The binder covered a patch of short helices and loops near the N-terminus of an IS3 family transposase from Gammaproteobacteria, where nonpolar side chains lay among charged ones. The starting design, a three-helix minibinder of 81 residues, also reached the target's C-terminal stretch. All structures and binding effects here were predicted by computation, and none was measured.

Target sequence: MTNKEVLMNSKRYPEEFKIEAVKQVTEKGHSVADVANRLGTTTHSLYAWIKRYGPDSSQYQAQSDESAEIRRLKKELQRVTEERDILKKAAVYFASQSD

Starting binder: SFELINQLITLKIEADIAFAKLFAATDKKVIRYYQREIMRIYYEISKVKRELKAEFIKDGGFTPREAEILVNIIAREIGLQ

Predicted structure:
Amino acid sequence: MTNKEVLMNSKRYPEEFKIEAVKQVTEKGHSVADVANRLGTTTHSLYAWIKRYGPDSSQYQAQSDESAEIRRLKKELQRVTEERDILKKAAVYFASQSD
Amino acid sequence: SFELINQLITLKIEADIAFAKLFAATDKKVIRYYQREIMRIYYEISKVKRELKAEFIKDGGFTPREAEILVNIIAREIGLQ
């Protein structure tokens, strides 16, 4: 249950909230000042969240060097392979739960 | 686990509605109401995600790392990430 103290404690925002707050700026086109004001946070915090969660947090390093692209693709392949393996376990788990 | 996943979906829908109303509002009392409502919803989302992870570990035989990755896959598919 939410209480008033949760809104007063600006140090502990859930990560999903920060991600959505950033989307209000980057996808919905609201200004940083407007989003921060309406959400009861600071523009300083929102700029930090945009840096961490924004669309170009590391994407503009795609000026390319073929070696950098190969490293990026290998890392992505590793991530996707791990997720695929976990989803295979999950499929067995969810199948055992339904009747 | 299906119940917890359904809870996340419902909370995401509620969050989307609350954000839309927040940005449509002109009355400061309405803005403050949805400001608080949004925080409540996202703390509940965080709580349900932790419960879902715990359920995967306890009942599903996933390691904590595997459960974390699986919860993040689900959250991404729901639109939370």

Each mutant carried replacements in the best binder so far, the incumbent, and was compared with it.

## Mutant 1: F23M, Q35R, E66Y

Binder F23, in helix 1, lay against target Q24, H30, D34, V35 and R38. In helix 2, Q35 hydrogen-bonded to the target's R38 backbone and touched L39, while E66 in helix 3 met target I86 and formed a salt bridge with K89.

The replacements were predicted to be harmless but no improvement, so the incumbent stayed. Binder M23 covered less surface, the longer R35 added a hydrogen bond to the target's N37 backbone, and Y66 lost the salt bridge. Gains and losses may have cancelled.

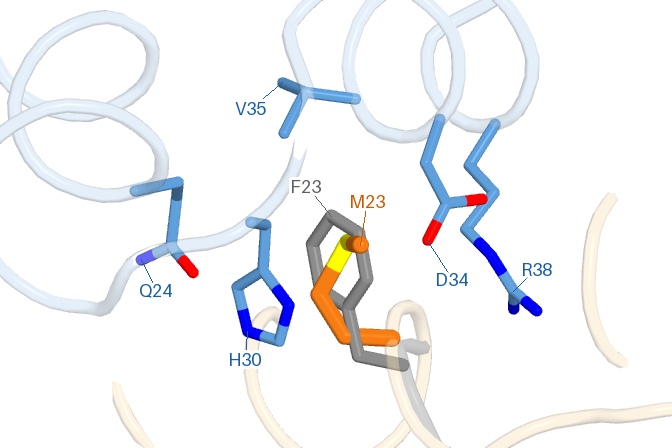
F23M is shown with the old side chain gray, the new one orange, and target Q24, H30, D34, V35 and R38 blue. Each close-up shows one of several predicted models, with close polar atoms joined by dashes; some don't hold up in repeat predictions, and the text doesn't count them.

## Mutant 2: Q35R, Y43K, F62M

Q35R returned with replacements of two binder aromatics: Y43, which touched target V6, P14 and the R12 backbone, and loop residue F62, which rested on target K89, A90 and Y93. The set was predicted to weaken binding, and no reliable pose emerged. Losing either ring could have cost packing.

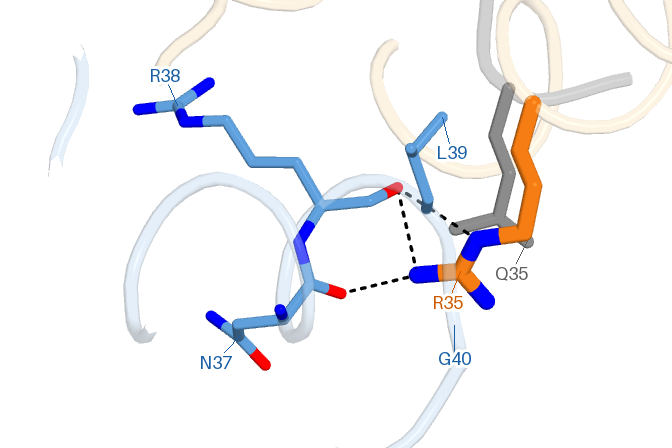
Q35R is shown with target N37, R38, L39 and G40.

## Mutant 3: S1N, E66Y, I69V

Binder S1 grazed target Y93 and Q97. In helix 3, E66 paired with target K89, and I69 lay against target E82 and I86. This combination was predicted to strengthen binding and became the incumbent.

Binder Y66 now rested on target L73, which V69 brushed, while N1 had no lasting partner. Trading a charge for a ring may have suited that nonpolar neighbor, although no replacement was tested alone.

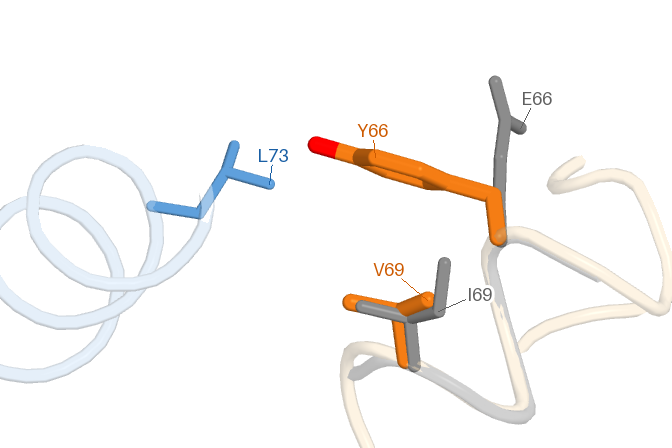
E66Y and I69V appear beside target L73, with the old binder laid onto the new pose.

## Mutant 4: F2Y, I38F, E77Y

Binder I38, in helix 2, pressed against target F17, whereas F2 and E77 had no steady partners in the incumbent. The mutant was predicted to be very harmful and could not be placed with confidence. A bulky ring at position 38 may have crowded the interface.

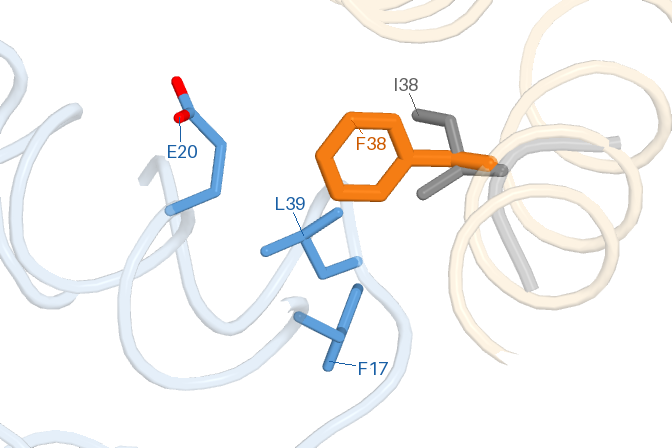
I38F is overlaid on the earlier pose near target F17, E20 and L39.

## Mutant 5: L22I, F23N, I73F, E77K

Binder L22 and F23 both held target R38, with L22 also touching target L39. Binder I73 met target L77, and E77 was free. Binding was predicted to weaken greatly, with no dependable pose. Small, polar asparagine probably could not replace the broad ring, and branched isoleucine may have fitted poorly.

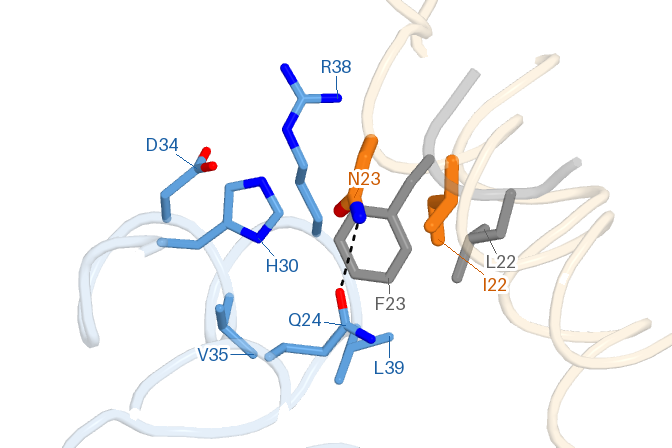
F23N and L22I are shown with target Q24, H30, D34, V35, R38 and L39.

## Mutant 6: N6S, I13N, Q35I, Y42F

Binder N6 had no partner, I13 touched target F94, Q35 bonded to the target's R38 backbone, and Y42 lay across target E16, F17 and E20. The replacements were predicted to do substantial harm, and the pose was uncertain. Removing hydrogen-bonding groups at positions 35 and 42 was one plausible cause.

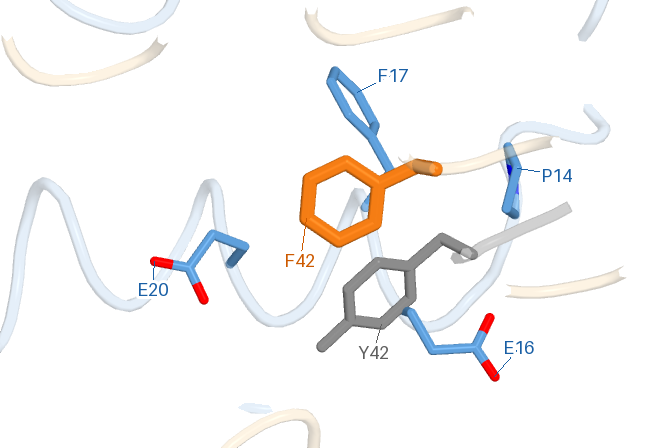
Y42F is shown with target P14, E16, F17 and E20.

## Mutant 7: I9P, I13V, S46A, I73V

Binder I13 and I73 touched target F94 and L77 respectively, S46 skimmed target P14 and E16, and I9 lacked a partner. The mutant was predicted to be harmful. The pose shifted and neither shorter valine kept its contact. Proline, lacking a backbone hydrogen-bond donor, may also have disturbed helix 1.

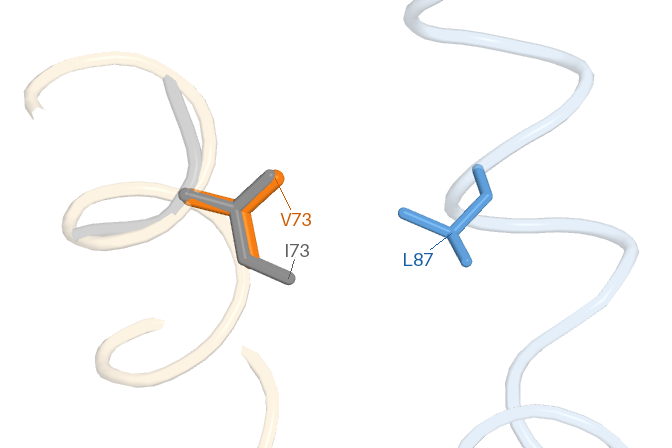
I73V appears near target L87, with the old binder laid onto the new pose.

## Mutant 8: L80K

Binder L80, in the terminal loop, only brushed target E16 and I19. Its replacement was predicted to weaken binding. The lysine found no partner, the pose moved, and binder Y43 lost target R12 and P14. The leucine may therefore have helped position the binder despite its light contact.

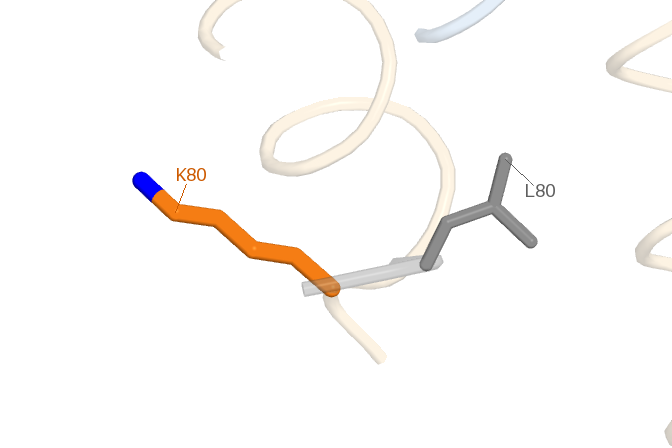
L80K is shown with the old binder laid onto the new pose and no target residue close enough to draw.

## Mutant 9: F23M, D27S, Q35R, V71A

Binder F23 and Q35 still flanked target R38, while D27 in a loop and V71 in helix 3 made no steady contact. Predicted to be helpful, this mutant became the incumbent.

In a shifted pose, binder M23 touched target H30 and R38. Binder R35 bonded to the backbone of target N37 and R38 and lay along L39 and G40. Arginine plausibly suited the exposed carbonyls at this helix end. Yet both replacements had brought no net gain in mutant 1, so the accompanying changes probably mattered.

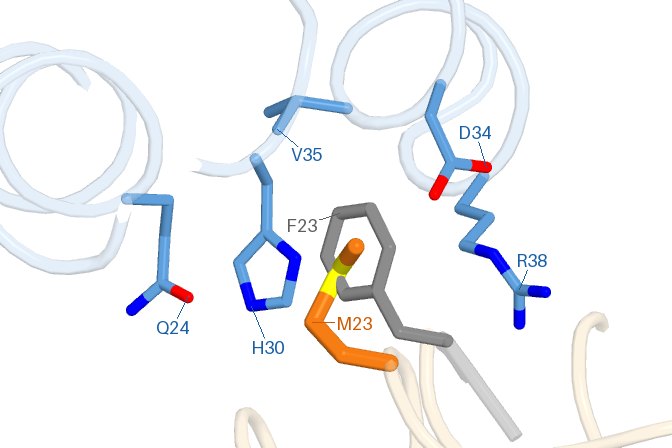
F23M is shown with target Q24, H30, D34, V35 and R38.

## Mutant 10: M23Q, A24K, Y66E, V69E

Binder M23 rested on target H30 and R38, A24 and V69 grazed target R38 and I70 respectively, and Y66 was now free. A large loss of binding was predicted, without a trustworthy pose. Glutamine may have packed poorly, and the lysine may have repelled target R38.

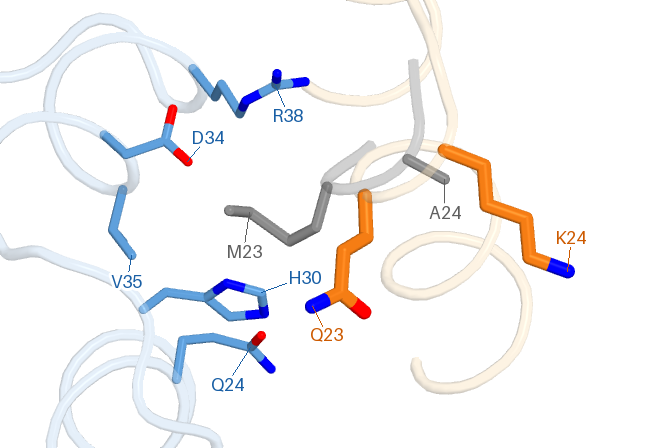
M23Q and A24K are overlaid on the earlier pose near target Q24, H30, D34, V35 and R38.

## Mutant 11: M23F, Y43R, S46R, Y66E

Positions 23 and 66 reverted to their starting residues. Binder Y43 had held the target's R12 backbone and P14, and S46 had skimmed target P14 and E16. The set was predicted to be very harmful.

The pose shifted, and binder F23 and E66 recovered their original contacts. Binder R46 reached target P14, but R43 lost the tyrosine's hydrogen bond. That loss may have outweighed the restored contacts.

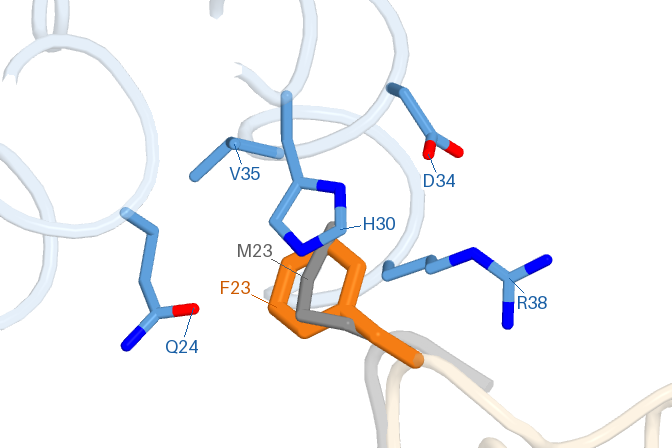
M23F appears with target Q24, H30, D34, V35 and R38, with the old binder laid onto the new pose.

## Mutant 12: I5S

Binder I5, early in helix 1, no longer had a steady target partner. Small, polar serine was predicted to strengthen binding and was carried forward. It made no steady contact either, so the contacts did not explain the gain.

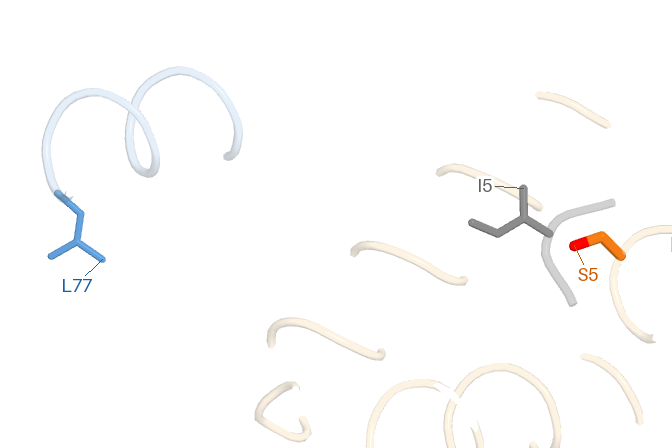
I5S is shown with target L77.

## Mutant 13: F2D, M39K, Y42A, Y43K

Binder F2 was free, but M39, Y42 and Y43 in helix 2 together covered target R12, Y13, P14, E16, F17 and E20. The replacements were predicted to weaken binding severely, leaving no credible pose. They probably stripped away the nonpolar face that matched the target's rings.

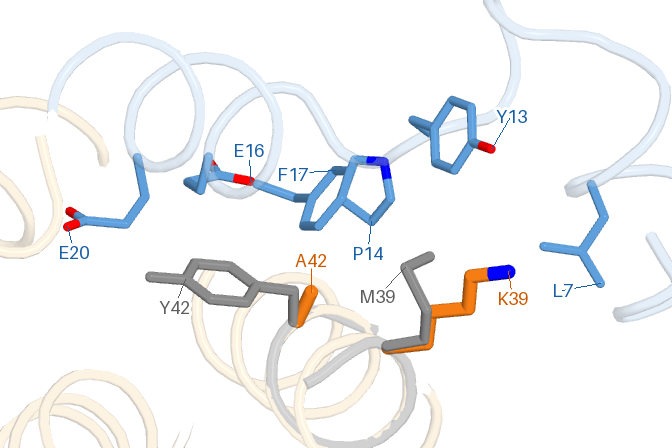
Y42A and M39K are overlaid on the earlier pose near target L7, Y13, P14, E16, F17 and E20.

## Mutant 14: I38G

Binder I38 sat against target F17. Removing its side chain was predicted to be harmful. Glycine scarcely reached that ring, and as the pose shifted, binder L22 lost target L39. Together with mutant 4, this suggested a need for a medium-sized nonpolar residue, though glycine may also have loosened the helix.

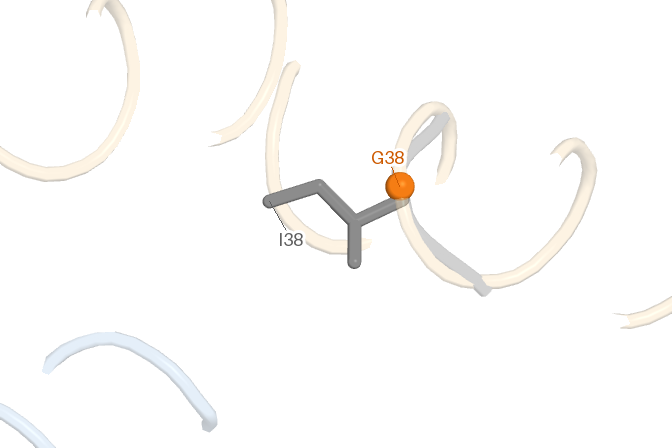
I38G is shown with the old binder laid onto the new pose and no target residue within drawing range.

## Mutant 15: Y42R

Binder Y42 spanned target E16, F17 and E20. This single replacement was predicted to weaken binding greatly, and no pose was reliable. Although arginine could in principle pair with the glutamates, the site apparently favored tyrosine's shape and chemistry over opposite charge.

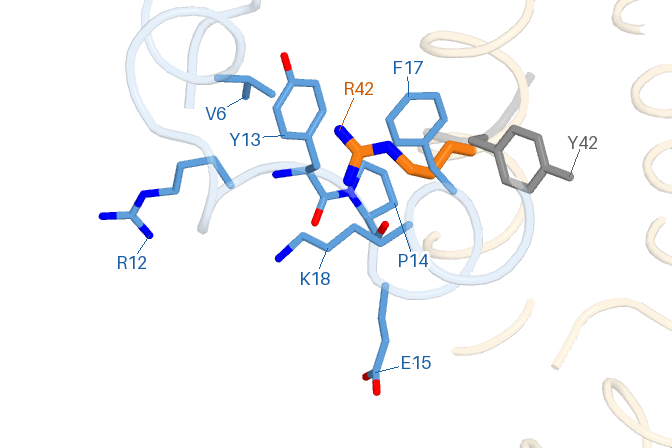
Y42R is overlaid on the earlier pose near target residues including Y13, P14, E15 and F17.

## Mutant 16: D16L, Y43H, R76M, L80E

Binder D16 sat near the like charge of target E20, and Y43 held target R12 and P14. Binder R76 grazed target Q63, as L80 did target E16, I19 and K23. The combination was predicted to be very harmful.

In the shifted pose, binder L16 and M76 packed against target E20 and Q63 respectively, but H43 hardly reached target R12 and E80 had no partner. Losses at positions 43 and 80 may have outweighed any relief of repulsion.

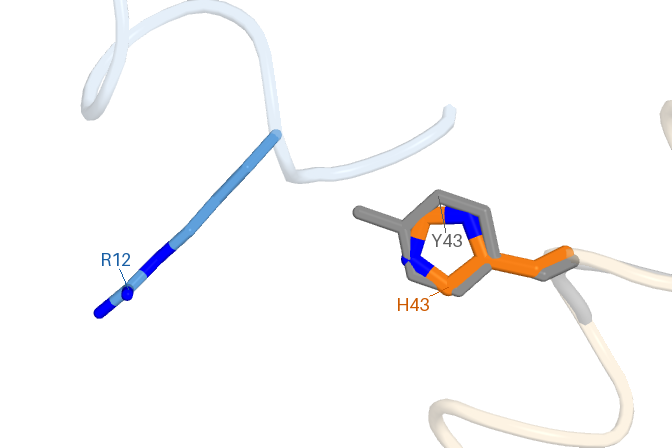
Y43H appears beside target R12, with the old binder laid onto the new pose.

## Mutant 17: L70E, R76G, Q81K

Binder L70 was free, R76 brushed target Q63, and terminal Q81 bonded through its backbone to target K23. The mutant was predicted to leave binding about unchanged and was not kept. The pose shifted, and binder E70 and K81 formed salt bridges with target K74 and E15 respectively. These may barely have repaid the cost of displacing water.

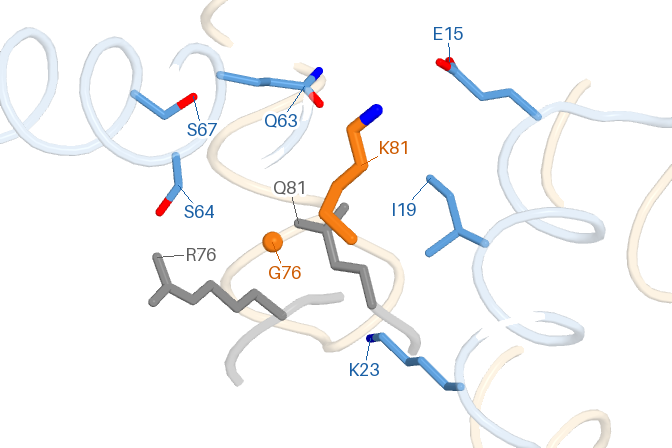
Q81K and R76G are shown with target E15, I19, K23, Q63, S64 and S67.

## Mutant 18: K12N, I31D, I73Q

Binder I31, in helix 2, leaned on target R38, K12 skimmed target E20, and I73 had no partner. Much weaker binding was predicted, with no convincing pose. Aspartate, despite its complementary charge, may have been a poor substitute for nonpolar packing against the arginine.

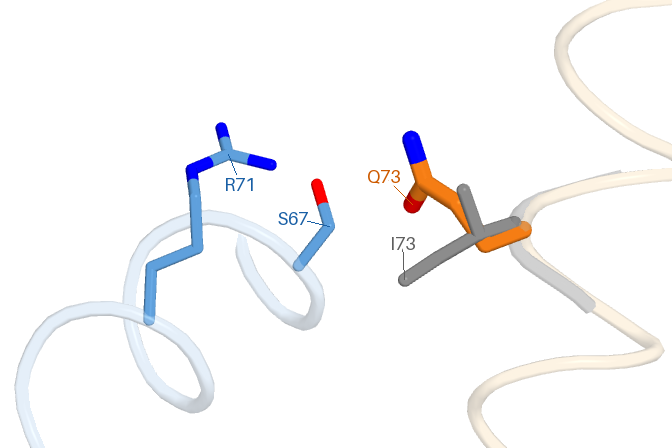
I73Q is overlaid on the earlier pose near target S67 and R71.

## Mutant 19: K12G, F19Y, A25Y, R35Q

Binder F19, in helix 1, nestled among target F17, E20, Q24 and L39. Binder A25 and R35 hydrogen-bonded to target R38, and K12 grazed target E20. The replacements were predicted to do great harm.

The binder adopted a different pose, in which only Q35 of the new residues found a partner, target L73. The added hydroxyl at position 19 or bulk at 25 may have prevented the earlier fit.

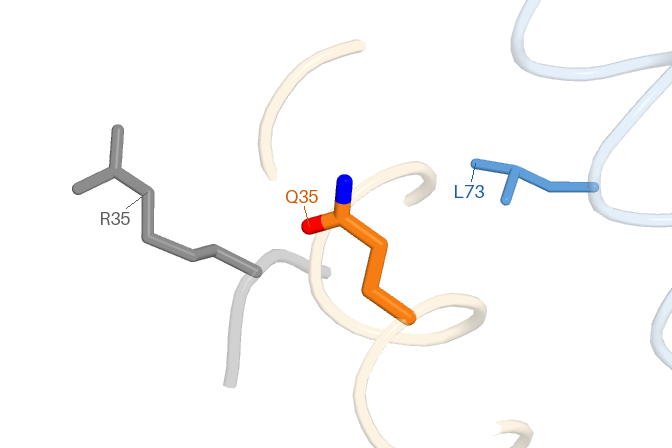
R35Q appears beside target L73, with the old binder laid onto the new pose.

## What the predictions favored

The overall best was mutant 12, predicted to bind far better than the start. It carried S1N, I5S, F23M, D27S, Q35R, E66Y, I69V and V71A.

Final binder: NFELSNQLITLKIEADIAFAKLMAATSKKVIRYYRREIMRIYYEISKVKRELKAEFIKDGGFTPRYAEVLANIIAREIGLQ

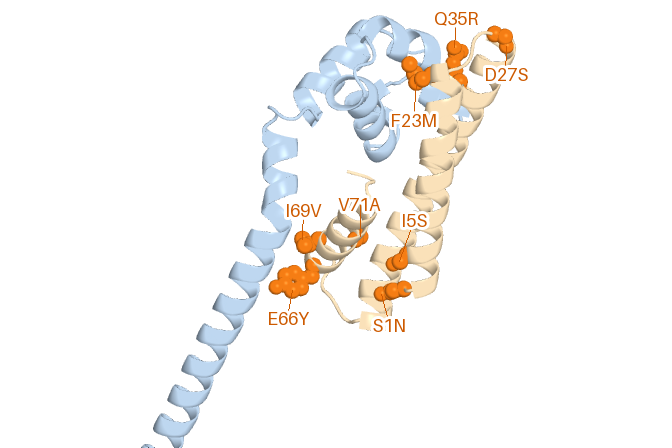
The final complex shows the target in pale blue, the binder in pale orange, and side chains differing from the start as orange spheres.

The predictions favored a nonpolar face around target F17, built from binder F19, I38, M39 and Y42. Single replacements supported isoleucine at 38 and tyrosine at 42, along with leucine at the peripheral position 80. Combined replacements pointed less directly to tyrosine at 43, reaching the target's R12 backbone. Around target R38, the favored binder offered nonpolar packing from L22, I31 and methionine or phenylalanine at 23, plus a long hydrogen-bond donor at 35.

The predictions argued against putting charged or small polar residues at these packing positions, or proline in helix 1. Extra peripheral salt bridges came with no net gain, so preserving the fit around target F17 and R38 appeared to matter more.